Client: How can a small protein grip a site where exposed strand backbone and oily side chains lie among acidic groups? My target is a DUF6572 domain-containing protein from Motilimonas.

Target: MSIEQIDQIDLISIDQANETLVLTILDTLPWDDEDVHLFALQCKINKYLDFIKTGEVYQAEPEAQGMRMAIELICKYRPHQAATEFLAKVETMLYDDTRVKFNYGPNLSTGYLDADS

Starting minibinder: NESILSSEEFLKRLSEYKMIISRIASKAGEGNEREAIDEIKQMLLEYAENKELLKVFEELLNKHFPNYKFRVF

Consultant: It must satisfy hydrogen bonds, cover nonpolar surface and accommodate charge together. The starting design lays a strand along target I12 and I14, and its second helix across target L11, L26 and I74. All structures and outcomes here are computed predictions, not measurements.

Client: Take the binder substitution F73→P. This loop residue touches target I9, D10 and I12, with backbone hydrogen bonds to Q8 and D10.

Consultant: The candidate ranks higher and becomes the template, the design to beat. Proline keeps I9 and I12 but gives up those bonds, while binder K69 gains a salt bridge to target E63. A stiffer strand end may be the benefit.

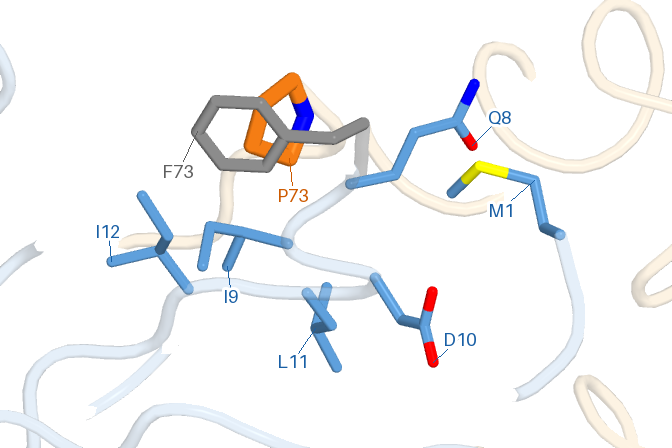
F73→P near target I9, D10 and I12, with the old side chain gray, the new one orange and target residues blue. Throughout, dashed lines are the polar contacts of just the one model drawn; only those that persist from model to model count as bonds in the text.

Client: What about Q42→Y/L45→E/K69→L? On the target, Q42 touches T110, L45 covers L26, I74 and K76, and K69 pairs with I14 and attracts E61 and E63.

Consultant: Predicted affinity decreases sharply, and no reliable placement emerges. Burying glutamate or losing lysine's salt bridges could each be costly, but their effects are inseparable here.

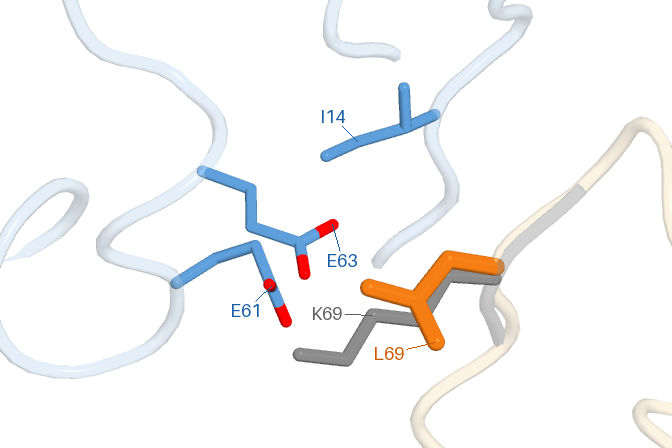
K69→L beside target I14, E61 and E63.

Client: And F70→T, where the strand's phenylalanine rests against target S13?

Consultant: It ranks far lower. The binder shifts, threonine only grazes target I9, D10 and L11, and helix contacts with I74 and K76 disappear. The ring may help hold the binder in register.

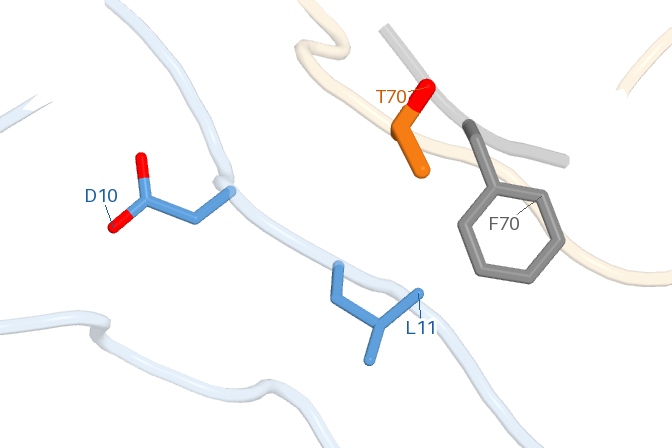
F70→T near target D10 and L11, with the old binder overlaid on the new pose.

Client: Next door is R71→P. Arginine pairs its backbone with target I12 and forms a salt bridge with E61.

Consultant: Computed binding drops steeply, leaving the pose uncertain. Proline has neither a backbone NH nor a charge, so it probably undermines both interactions.

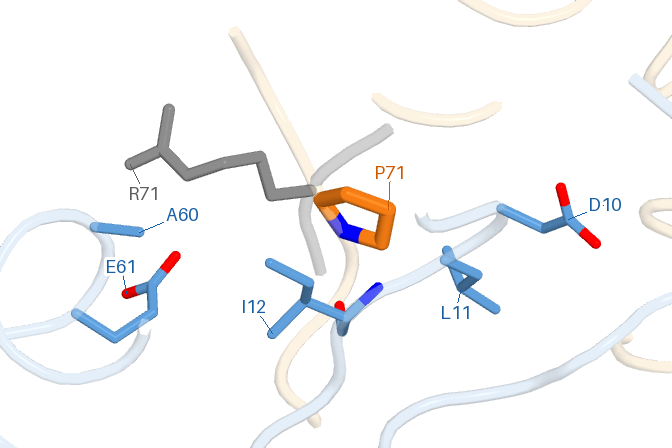
R71→P overlaid on the earlier pose, near target I12 and E61.

Client: How does A48→V fare? This loop alanine touches target M1 and hydrogen-bonds to its backbone.

Consultant: The ranking hardly moves, so the template stays. Valine reaches target L26 but loses the hydrogen bond, perhaps an even trade.

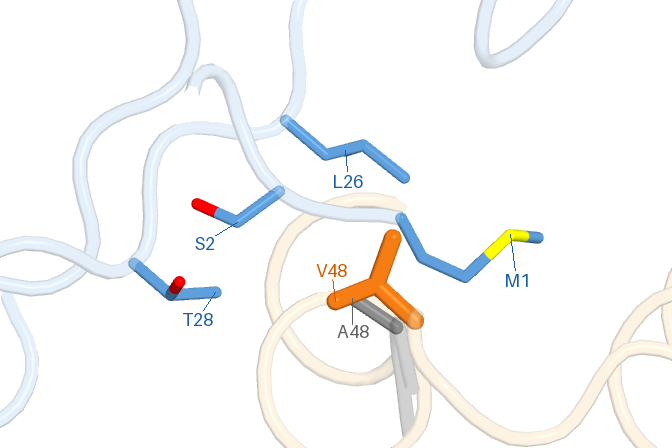
A48→V near target M1 and L26.

Client: And E49→F, at a loop position that just brushes target M1?

Consultant: Predicted affinity is essentially unchanged. The ring also only skims M1, apparently finding nothing to nestle into.

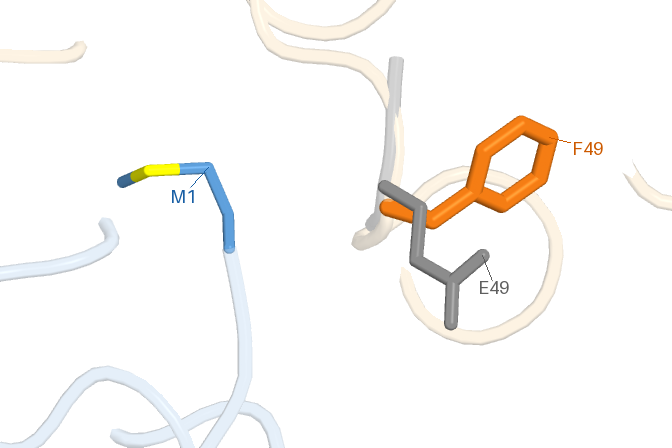
E49→F beside target M1.

Client: Suppose the ring against target S13 gains a hydroxyl, F70→Y?

Consultant: That is far inferior by the score. Tyrosine touches target S13 and L11, but binder Q42 and K69 lose side-chain contacts with T110 and I14. Together with threonine, this suggests a need for phenylalanine's particular shape and nonpolar character.

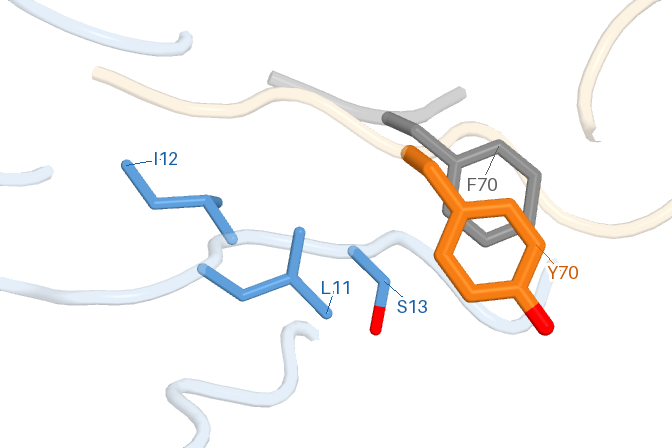
F70→Y near target L11, I12 and S13.

Client: What does D38→R do? This helix aspartate sits near target E72 and makes a backbone hydrogen bond to N107.

Consultant: Computed binding goes up, making this the template. Arginine scarcely reaches N107, while binder K41 gains a hydrogen bond to target S13. Relief of repulsion from E72 is the likely reason.

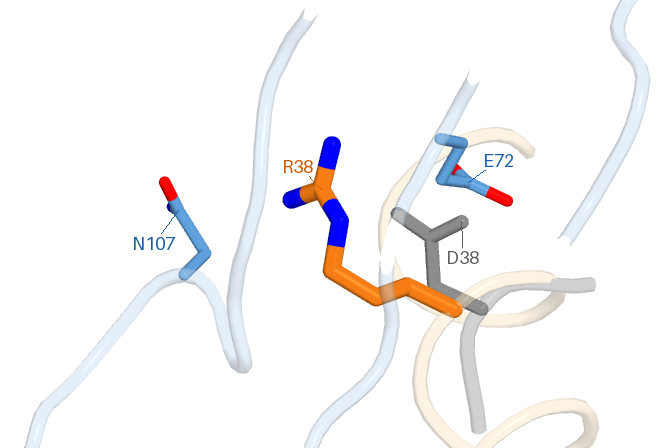
D38→R near target E72 and N107.

Client: Then Q42→R? The helix glutamine now leans on target P106.

Consultant: It ranks about level and is not kept. Arginine meets the same proline and adds nothing evident.

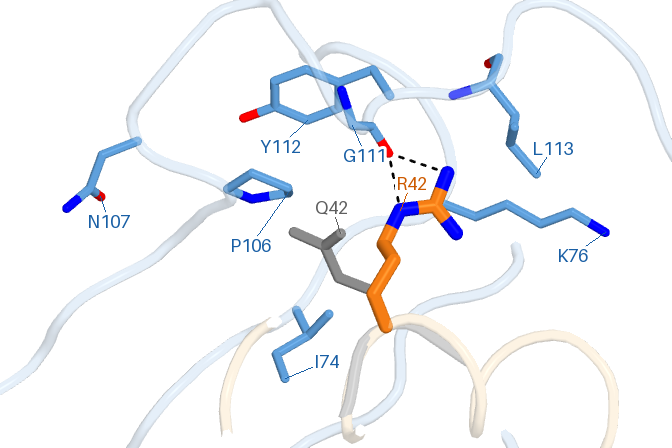
Q42→R near target P106, G111 and Y112.

Client: Consider R34→T/E46→L/E49→T. R34 forms a salt bridge with target D15, E46 has no lasting partner, and E49 touches target M1 and bonds to its backbone.

Consultant: The candidate ranks lower. T34 and L46 make no stable contact, and T49 touches M1 without the bond. The lost polar interactions may matter, though no single substitution can be blamed.

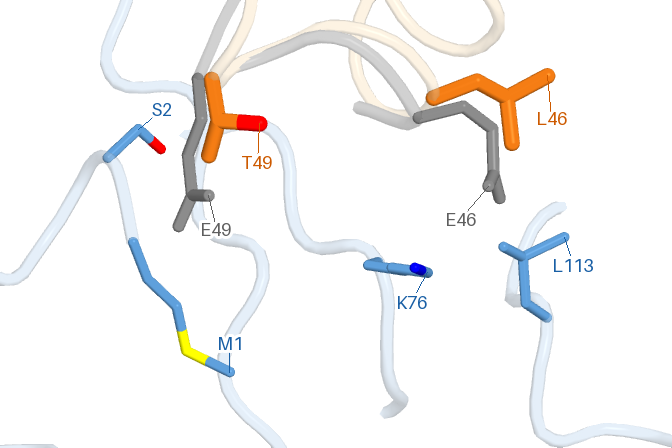
E49→T and E46→L near target M1, S2, K76 and L113.

Client: What of N67→G, in a loop whose backbone bonds to target Q16?

Consultant: Computed binding holds steady. Glycine keeps that bond, suggesting the side chain is dispensable.

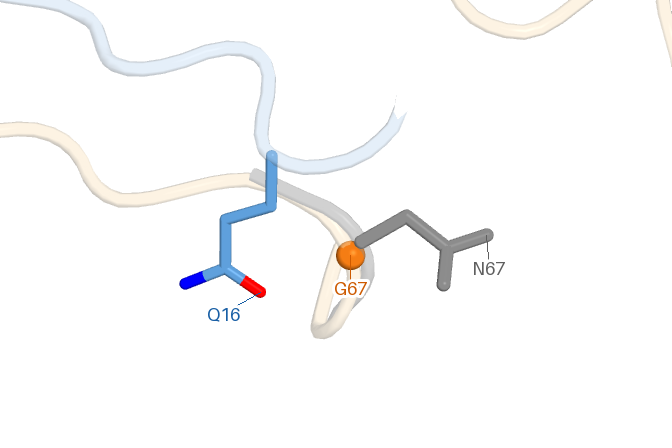
N67→G beside target Q16.

Client: And K69→H? Lysine pairs with target I14 and forms salt bridges with E61 and E63.

Consultant: The score barely separates them, so lysine stays. Histidine retains the I14 contacts and hydrogen-bonds to E61, so a full positive charge seems optional.

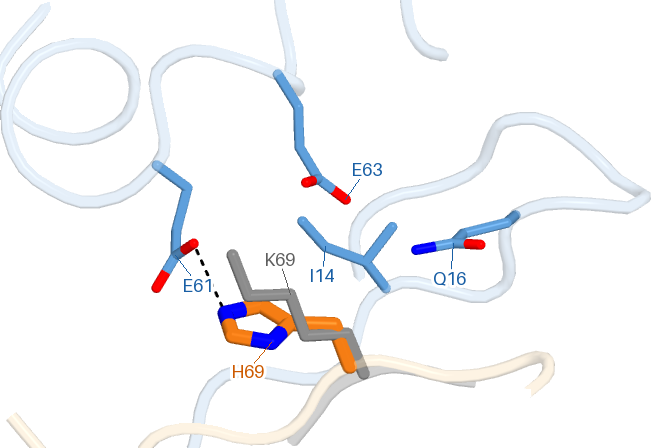
K69→H near target I14, E61 and E63.

Client: How about K41→Q/Q42→R/L44→Q in the helix? On the target, K41 covers L11 and I74, bonds to S13 and forms a salt bridge with E72; Q42 touches P106, and L44 touches L26.

Consultant: This is superior by the score and becomes the template. Q41 keeps target L11 and I74, and Q44 meets L11. R42 lies against target I74 and Y112, hydrogen-bonding to the C75 and G111 backbones, while binder R38 settles against E72. Since Q42→R alone changes little, the gain seems to need one or both of the other substitutions.

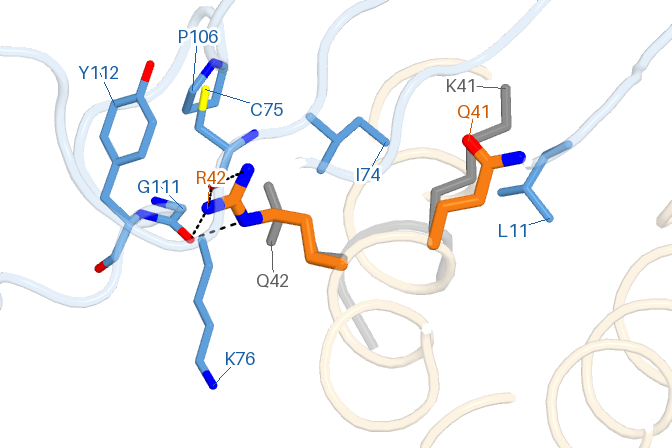
K41→Q and Q42→R near target L11, I74, C75, G111 and Y112.

Client: What happens with Y47→V, a helix position without persistent target contact?

Consultant: Predicted affinity decreases greatly. Valine makes no lasting contact either, and binder R38 no longer nestles against target E72. Contacts hardly explain so large a loss; tyrosine may support the binder's own fold.

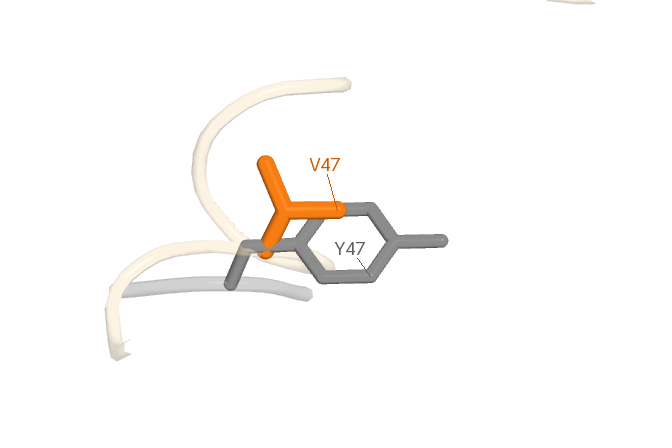
Y47→V, with no target residue close enough to draw.

Client: And E49→K/K69→P/P73→Q? On the target, E49 grazes S2, K69 pairs with I14 and contacts Q16 and E63, and P73 covers I9 through I12.

Consultant: It ranks much lower, with no dependable pose. Proline could disrupt strand pairing, though the other substitutions may contribute.

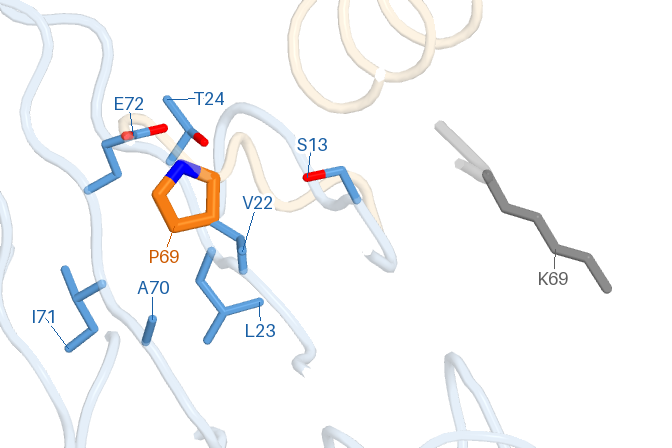
K69→P overlaid on the earlier pose, with target S13, V22 and T24 among the residues drawn.

Client: What about R38→Q/R42→M/E46→F? R38 and E46 form salt bridges with target E72 and K76, respectively. R42 touches target I74 and Y112 and bonds to C75 and G111.

Consultant: Computed binding goes down. Q38 hydrogen-bonds to E72, M42 retains only I74, and F46 rests against K76. Nonpolar contact probably fails to repay the lost salt bridges and hydrogen bonds, though individual costs are unknown.

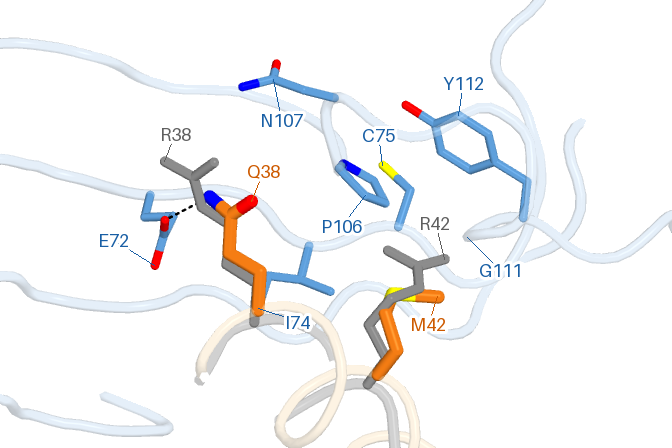
R42→M and R38→Q near target E72, I74, C75, G111 and Y112.

Client: Which design comes out best overall?

Consultant: The one carrying D38→R/K41→Q/Q42→R/L44→Q/F73→P. It ranks far above the start, with a confidently predicted interface.

Final design: NESILSSEEFLKRLSEYKMIISRIASKAGEGNEREAIREIQRMQLEYAENKELLKVFEELLNKHFPNYKFRVP

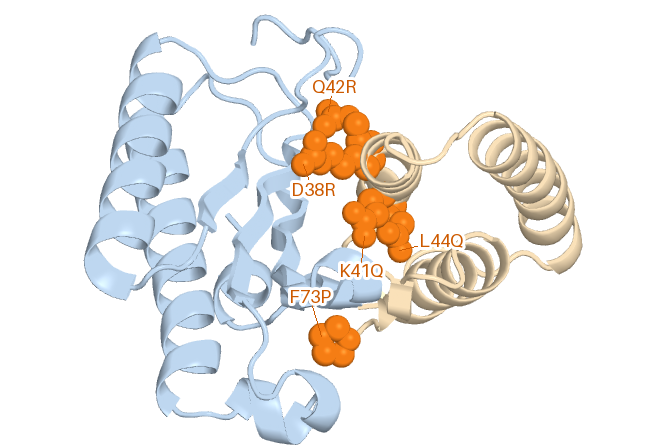
The final complex, with the target pale blue, the binder pale orange and side chains that differ from the start as orange spheres.

Client: So what does this target want?

Consultant: The predictions favor a binder strand that pairs with target I14 and I12 through positions 69 and 71. It carries lysine or histidine at 69, phenylalanine at 70, arginine at 71 toward target E61, and proline just beyond, at 73.

On the binder's helix, they favor arginine at 38 facing target E72, and the combination of Q41, R42 and Q44, with arginine reaching the target's backbone. L45 covers the nonpolar patch at target L26 and I74 and E46 meets target K76, although neither is tested alone. Binder Y47 is worth keeping despite its lack of contact, while loop positions 48, 49 and 67 tolerate the single substitutions tried.

They argue against an acid facing target E72, proline within the paired strand, threonine or tyrosine at 70, and trading the helix's charged contacts wholesale for neutral ones.